Side-chain substitutions in an antibody Fv against a DUF2116 family protein

An arginine near the end of a helix stood at the centre of the site on the target, a DUF2116 family Zn-ribbon domain-containing protein. It lay in a strongly basic patch and was touched by both chains of the starting antibody Fv. All structures and outcomes described here were computed, and none was checked by experiment.

Target sequence: MSTEERTCLECDTPLRGRMDQKFCSDQCRNSYHNRMNSDANKLMRNINNALRKNRRILAELNPDGKARVRRDVLARKGFNFNYYTNIYQTKSGTTYYFCYDQGYIISDEKYFTLVKKEEYID

Starting design: VH: EVQLVESGPALVKPTQTLTLTCSFSGFSLSTSLYQDSWIRQPPGKALEWLALIVDNQGKTYITYSSSLKTRLTISKDTSKSQVVLTMTNMDPVDTATYYCARLVFFDDGDDYALALWGRGTLVTVSS VL: QPVLTQPPSASGTPGQRVTISCSGSSSKIAYNDLSWYQQVPGTAPKLLIYGGTKRPSGVPDRFSGSKSATSASLAISGLQSEDEADYYCAADSTVDDDAYVFGGGTKLTVL

Structure prediction before any mutation:
């Protein structure tokens, strides 16, 4: 006999139905899904979507691993300049910004230099 | 249900400045990213792109057709849901139907195109 | 200044397949951002194809787009009399001062 009982994901009431049953009632199922779609979860999804879009834009504009691109080109493709996953600063003071494996340097007010990282940052 | 309507004078004299207004209905300015364009078409001729205004995260980016940039100014008036184009020193060769259009993003922002067009407004430049 | 070149005209008979080409004067044209527009005389242009190959909702599946690194094509299968119109390609330029460029247009005649 199992020492662990299956319980409702929302209220922890023991479940006695099918082995694939996850909720004791429709109310609990709806409450669980509403909680998972809370404002905090929406914020995290929106930021993750912006980061994925940023990465895709950088990759499309830099297929060969190095490119020079105007800031306004990034802007009209929908790049979100507020979001990146990490930065790296060299001893000479150059700052690299990364959206996952795709990165950039802000060369001046008008131009970005796009770079590609072959390994993800741990 | 977004609609775009161009408005402005049907007749302009040579050397005058043309002012065209694109009015939006259906609450098209609620996003943090939108792009609006002006395009013209002389009678019987091809479409010619004129200007683009982009709002990205509260910052505005403007690009003009390189052949006409000294004559063009594009701006937005968010309180009226309008985009305005001015074109200076009008000439009979500028006679055209003028369109405004909005760029729409598809597939979670992966792709985009000019999906929303106004009906156009004919501007005739003649003495 | 990028230029998109289209044949000035094309023709076909009802039921045939017609293709219209679009190619840039420069390798800097972003064919992944290329779109196609239909213009029936006296009306505003209507979007047919976005992203080089994709149809927006409401466009019949007999319209299709294809692309390569150097060109794009619009195909119309099962040609119908209402397809008689002008067709334009347009692309975003990523490296030139102009943000957008239209092709010269193709007048399609259904015989």
């Amino acid at each position: 006999m199992s020492t662990e009982e299956r319980t409702c994901l929302e209220c922890d009431t023991p479940l006695r139905g099918r082995m694939d049953q996850k909720f004791c009632s429709d109310q609990c199922r709806n409450s669980y899904h509403n909680r998972m779609n809370s404002d905090a979860n929406k914020l995290m999804r929106n930021i993750n979507n912006a980061l994925r879009k940023n990465r895709r834009i950088l990759a499309e504009l830099n297929p060969d691993g190095k490119a020079r691109v105007r800031r306004d080109v990034l802007a009209r493709k929908g790049f979100n300049f507020n979001y990146y996953t990490n930065i790296y600063q060299t001893k000479s003071g150059t700052t690299y910004y990364f959206c996952y494996d795709q990165g950039y340097i802000i060369s001046d007010e008008k131009y970005f230099t796009l770079v590609k990282k072959e390994e993800y940052i741990d | 249900e977004v609609q775009l309507v161009e408005s402005g004078p049907a007749l302009v004299k040579p050397t005058q400045t043309l002012t065209l207004t694109c009015s939006f209905s259906g609450f098209s300015l609620s996003t943090s990213l939108y792009q609006d364009s002006w395009i013209r078409q002389p009678p019987g001729k091809a479409l010619e792109w004129l200007a683009l205004i982009v709002d990205n995260q509260g910052k505005t980016y403007i690009t003009y057709s390189s052949s006409l940039k000294t004559r063009l100014t594009i701006s937005k008036d968010t309180s009226k849901s309008q985009v305005v184009l001015t074109m200076t020193n009008m000439d009979p060769v500028d006679t055209a139907t003028y369109y405004c259009a909005r760029l729409v993003f598809f597939d979670d922002g992966d792709d985009y195109a000019l999906a929303l067009w106004g009906r156009g407004t004919l501007v005739t430049v003649s003495s | 200044q990028p230029v998109l070149t289209q044949p000035p005209s094309a023709s076909g008979t009802p039921g045939q397949r017609v293709t219209i080409s679009c190619s840039g004067s420069s390798s800097k044209i972003a064919y992944n951002d290329l779109s196609w527009y239909q213009q029936v005389p006296g009306t505003a242009p209507k979007l047919l194809i976005y992203g080089g190959t994709k149809r927006p909702s409401g466009v019949p599946d007999r319209f299709s787009g294809s692309k390569s690194a150097t060109s794009a094509s619009l195909a119309i299968s099962g040609l119908q009399s209402e397809d008689e119109a002008d067709y334009y390609c347009a692309a975003d330029s990523t490296v030139d001062d102009d943000a957008y460029v239209f092709g010269g247009g193709t007048k399609l005649t259904v015989l």

Binder residues carry the prefix H: (heavy chain) or L: (light chain), target residues have no prefix, and numbering is sequential along each chain. Each trial was built on and compared with the template, the best design up to that point.

Trial 1. H:N56Y replaced a CDR-H2 asparagine that rested against Ala75 and hydrogen-bonded to the backbone of Ala75 and Phe79. The substitution was predicted to be neutral and was not kept. The tyrosine spread across Ala75, Gly78, Phe79 and Phe81, bonding to the backbone of Gly78 and Phe79. Packing was lost at H:Leu33 and H:Val54, which may have offset the gain.

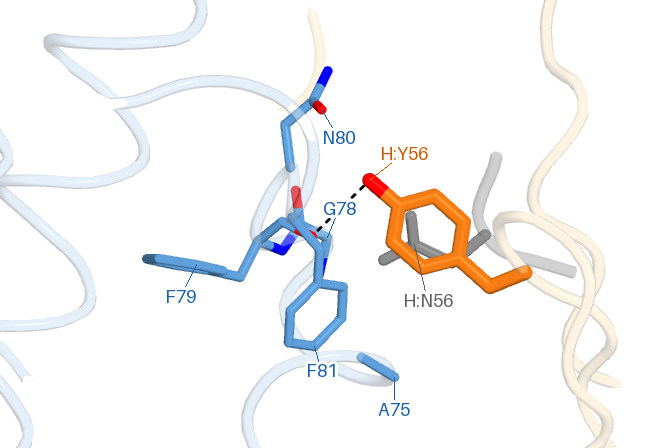
H:N56Y beside Ala75, Gly78, Phe79 and Phe81, with the old side chain gray, the new one orange and target residues blue. These views use one predicted model apiece and draw its polar contacts as dashes; the discussion ignores those that don't recur across predictions.

Trial 2. L:S93D altered a CDR-L3 serine whose backbone hydrogen-bonded to Arg76. Predicted binding was unchanged, as was the template. Aspartate made the same main-chain bond and added no salt bridge, so its charge apparently went unused.

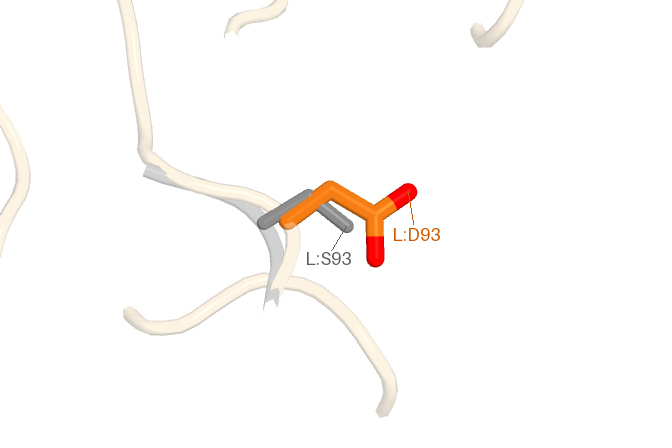
The L:S93D substitution in close-up.

Trial 3. H:Y112F removed the hydroxyl from a CDR-H3 tyrosine that lay against Lys77 and hydrogen-bonded to it. The variant ranked far lower and was discarded. It could not be placed reliably on the target, so its contacts were unknown, but the hydroxyl had plausibly helped to position the loop against the lysine.

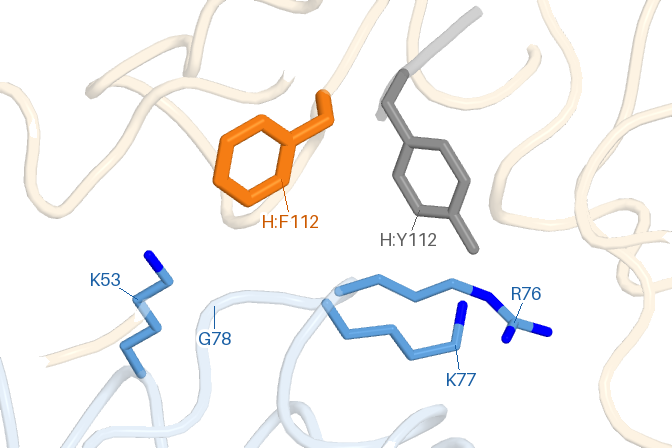
H:Y112F with Lys53, Arg76, Lys77 and Gly78.

Trial 4. L:D33N neutralized a CDR-L1 aspartate that formed a salt bridge with Lys77 but sat near the negative Glu60. The design ranked about level with the template, which was retained. Asparagine only grazed both residues, while L:Asp92 paired with Lys77 and L:Asp97 with Arg70. These pairings and the relief of repulsion probably balanced the lost bridge.

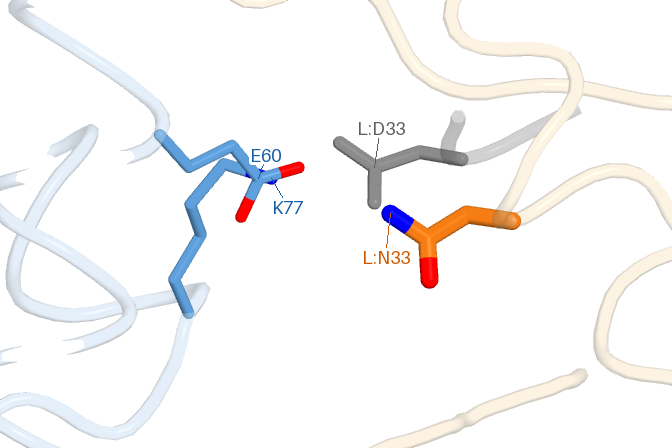
L:D33N with Glu60 and Lys77.

Trial 5. H:Y61R exchanged a CDR-H2 tyrosine that lay across Arg71, Asp72 and Ala75. This was predicted to be strongly deleterious and was rejected. No dependable model of the complex emerged. A flexible, charged side chain was probably a poor replacement for a flat ring on this helix, particularly beside Arg71.

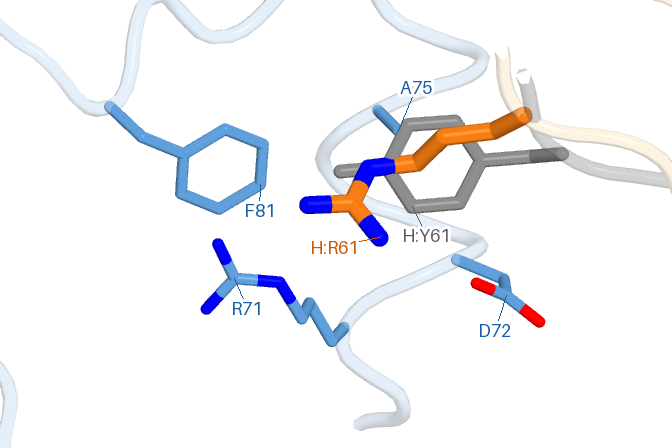
H:Y61R with Arg71, Asp72, Ala75 and Phe81.

Trial 6. L:D33Y/L:V95S changed the aspartate near Glu60 and Lys77 together with a CDR-L3 valine that brushed Arg70. Predicted binding was improved, and the variant became the template. L:Tyr33 leaned on Glu60 and hydrogen-bonded to it and to Arg56, whereas L:Ser95 had no consistent contact. Elsewhere, H:Asp110 gained a salt bridge with Arg52. Replacing repulsion with packing and hydrogen bonds was a plausible cause, although neither substitution was tested alone.

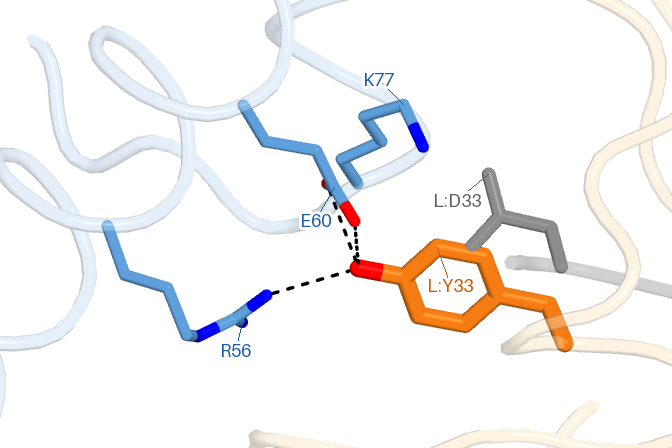
L:D33Y with Arg56, Glu60 and Lys77.

Trial 7. H:Y61I replaced the tyrosine covering Arg71, Asp72 and Ala75, which now also hydrogen-bonded to Arg71. The change was expected to hurt severely and was dropped. As with arginine, the binding geometry was left uncertain. The results for a charged and an aliphatic replacement together suggested a need for tyrosine's ring, and perhaps its hydroxyl.

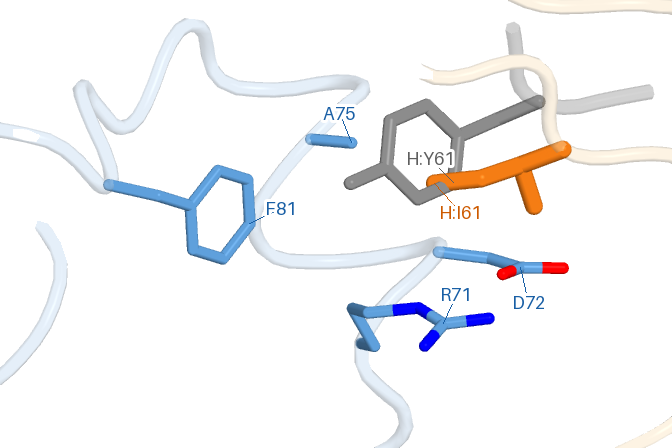
H:Y61I with Arg71, Asp72, Ala75 and Phe81.

Trial 8. L:D97S removed a CDR-L3 carboxylate that had no regular partner on the target. The predicted effect was neutral, and the template stood. Serine found no partner either, and despite small contact changes elsewhere, the position seemed to contribute little.

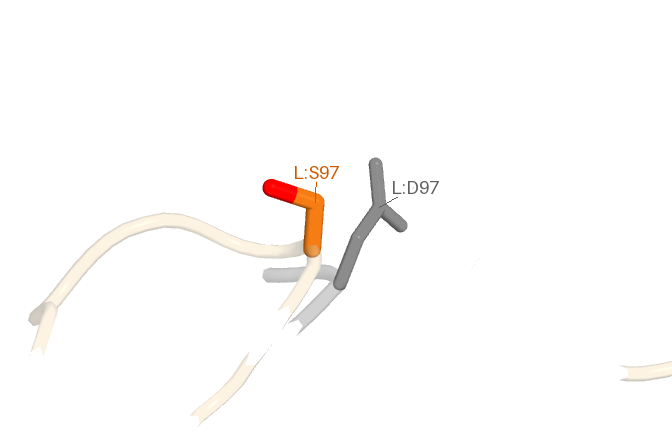
The L:D97S substitution in close-up.

Trial 9. H:Q57L/H:Y112E altered a CDR-H2 glutamine resting on Asn80 and the CDR-H3 tyrosine, which in this template only skimmed Lys77. The pair ranked lower and was set aside. Leucine kept the Asn80 contact and glutamate formed salt bridges with Lys53 and Arg56, but the Fv moved, separating H:Gln35 and H:Leu52 from Arg76. The new ion pairs may have drawn the binder out of register, though the effects of the two substitutions could not be separated.

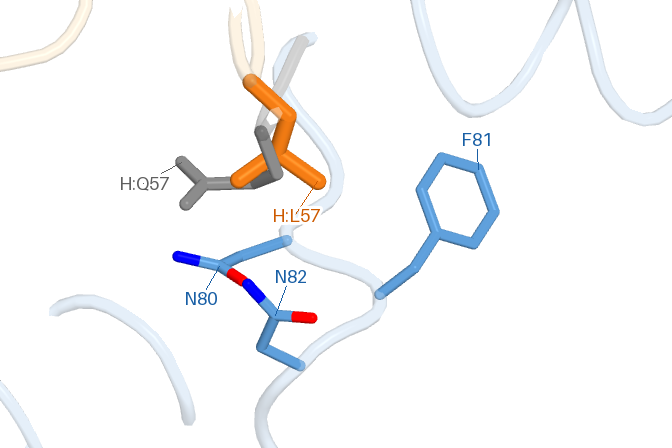
H:Q57L with Asn80, Phe81 and Asn82.

Trial 10. L:D92R reversed the charge of a CDR-L3 aspartate that formed a salt bridge with Arg76. Predicted binding was greatly reduced, so the aspartate stayed. The new arginine sat near Lys77, the Fv changed position, and H:Gln35 and H:Leu52 again lost Arg76. Turning attraction into repulsion within this basic patch was the likely cause.

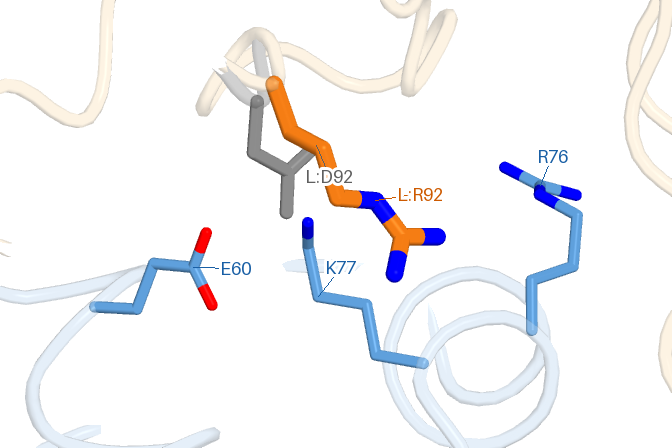
L:D92R with Glu60, Arg76 and Lys77, the old binder superimposed on the new pose.

Trial 11. L:D98T replaced a CDR-L3 aspartate in marginal contact with Arg76. It was predicted to be beneficial and was carried into the template. Threonine itself made no persistent contact, but H:Thr63 gained a hydrogen bond to Asp72 and the L:Thr94 backbone gained one to Arg70, while some packing was lost. The effect was presumably indirect, and the contacts did not clearly explain it.

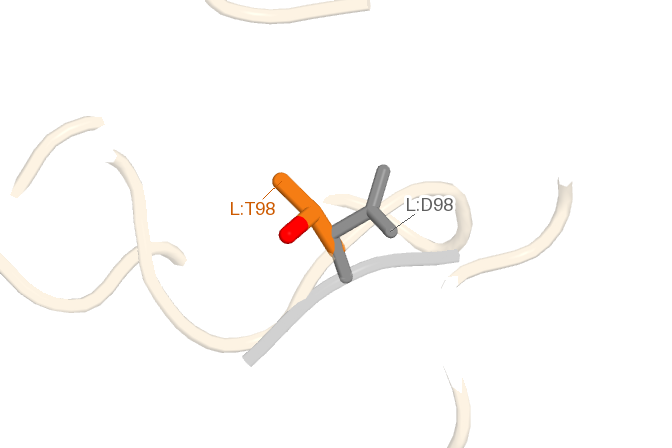
The L:D98T substitution in close-up.

Trial 12. H:N56Y/H:L103E changed the asparagine bonded to the Ala75 and Phe79 backbone, along with a CDR-H3 leucine that had no stable target contact. The combination was expected to hurt and was not adopted. Tyrosine repeated its trial 1 contacts and glutamate formed a salt bridge with Arg76, but the Fv shifted and H:Gln35 lost its bond to the Arg76 backbone. The new ion pair may not have repaid the cost of accommodating a charge there.

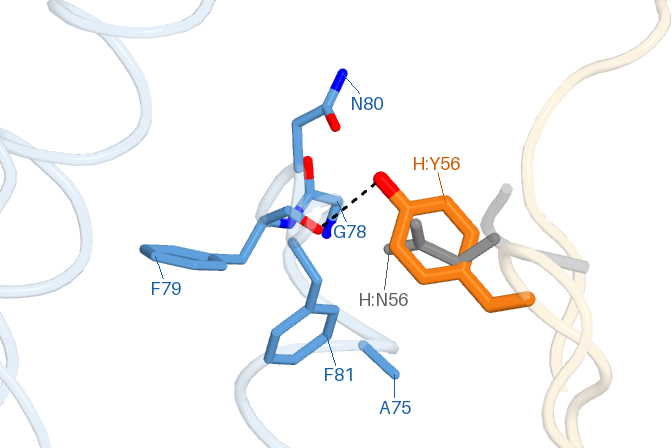
H:N56Y with Ala75, Gly78, Phe79 and Phe81.

Trial 13. H:N56Y was next made alone, replacing the same asparagine at Ala75 and Phe79. Predicted binding was unchanged, and the template was kept. The ring again covered Ala75 and the following loop, while H:Val54 lost Arg76 and H:Phe105 lost Gly78, apparently an even trade. This implicated H:L103E, alone or in combination, in the decline in trial 12.

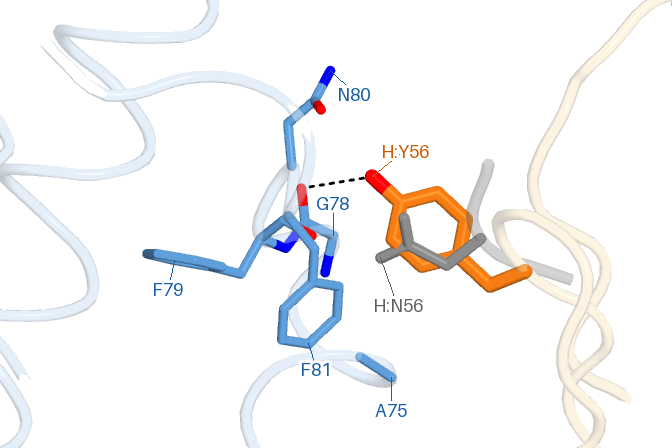
H:N56Y with Ala75 and the loop from Gly78 to Phe81.

Trial 14. H:F105L removed a CDR-H3 ring that nestled against Lys53, Lys77 and Gly78. The variant ranked far below the template and was discarded. Leucine made only glancing contact with Arg76, the Fv was displaced, and the H:Asp108 backbone lost its bonds to Asn49 and Arg52. Leucine was probably too small to span the two helices as phenylalanine had.

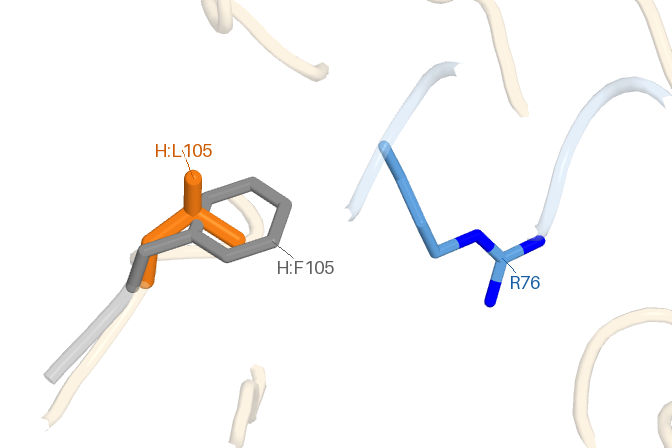
H:F105L with Arg76, the old binder superimposed on the new pose.

Trial 15. L:K28S replaced a CDR-L1 lysine that made no lasting contact with the target. It was predicted to be neutral and was not retained. Serine was equally unengaged, suggesting that the positive charge had been too remote from the basic site to matter.

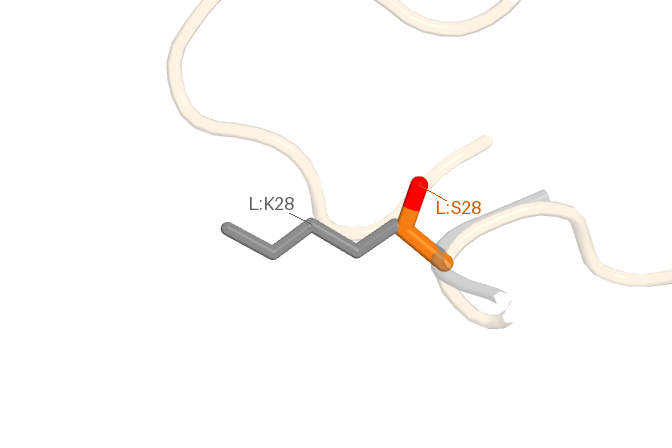
The L:K28S substitution in close-up.

Trial 16. H:Q35S shortened a CDR-H1 glutamine that hydrogen-bonded to the Arg76 backbone. Predicted binding was sharply reduced, and glutamine was retained. Serine scarcely reached Arg76, the Fv moved, and CDR-H3 lost its main-chain bonds to Asn49, Arg52 and Arg56. Although polar, serine appeared too short to supply the anchoring bond.

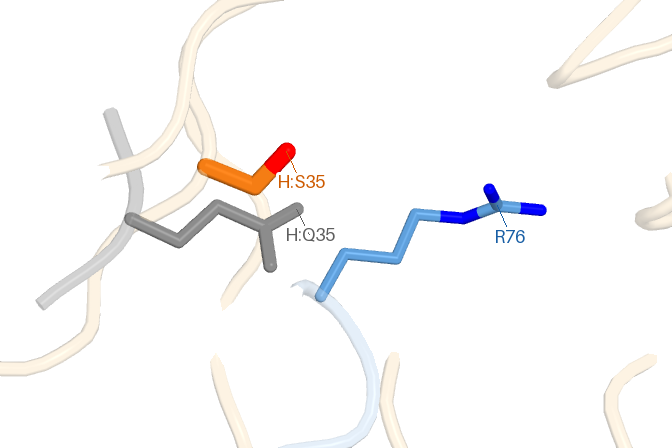
H:Q35S with Arg76.

Trial 17. H:Q35S/H:N56Y replaced the amides bonded to the target backbone, the first at Arg76 and the second at Ala75 and Phe79. The pair was predicted to be strongly deleterious and was rejected. Tyrosine made its usual contacts, but serine held none consistently. Given trials 13 and 16, the loss most likely came from H:Q35S.

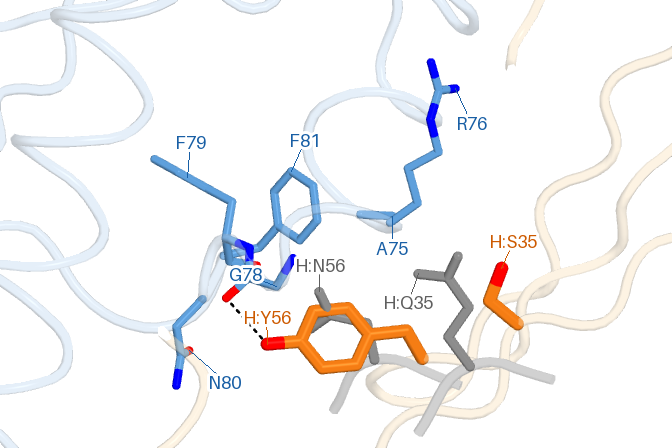
H:Q35S/H:N56Y with Ala75, Arg76, Gly78, Phe79 and Phe81.

The best design was that of trial 11, carrying L:D33Y/L:V95S/L:D98T. It ranked far higher than the starting design, and its interface was predicted with moderate confidence.

Final design: VH: EVQLVESGPALVKPTQTLTLTCSFSGFSLSTSLYQDSWIRQPPGKALEWLALIVDNQGKTYITYSSSLKTRLTISKDTSKSQVVLTMTNMDPVDTATYYCARLVFFDDGDDYALALWGRGTLVTVSS VL: QPVLTQPPSASGTPGQRVTISCSGSSSKIAYNYLSWYQQVPGTAPKLLIYGGTKRPSGVPDRFSGSKSATSASLAISGLQSEDEADYYCAADSTSDDTAYVFGGGTKLTVL

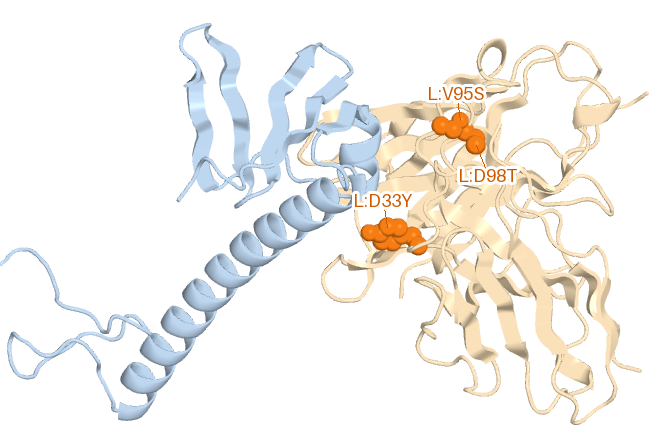
The final complex, with the target pale blue, the binder pale orange and the side chains that differ from the start as orange spheres.

Overall, the predictions favored a binder held in register around Arg76 and Lys77. On the heavy chain, this meant a long hydrogen-bonding side chain at H:Gln35 to reach the Arg76 backbone, an aromatic ring at H:Tyr61 across Arg71, Asp72 and Ala75, another at H:Phe105 against Lys53 and Lys77, and the hydroxyl of H:Tyr112 near Lys77. On the light chain, they favored an acidic L:Asp92 beside Arg76 and Lys77, a tyrosine reaching Arg56 and Glu60 at L:Tyr33 (tested only with L:Ser95), and an uncharged L:Thr98. The substitutions tried at H:Asn56, L:Lys28, L:Ser93 and L:Asp97 were tolerated without benefit.

The predictions argued against replacing the central rings, shortening H:Gln35 or placing a positive charge next to Lys77. Nor did they reward simply adding acid to face a basic target: both designs with a new glutamate gained salt bridges, yet shifted on the site and ranked lower.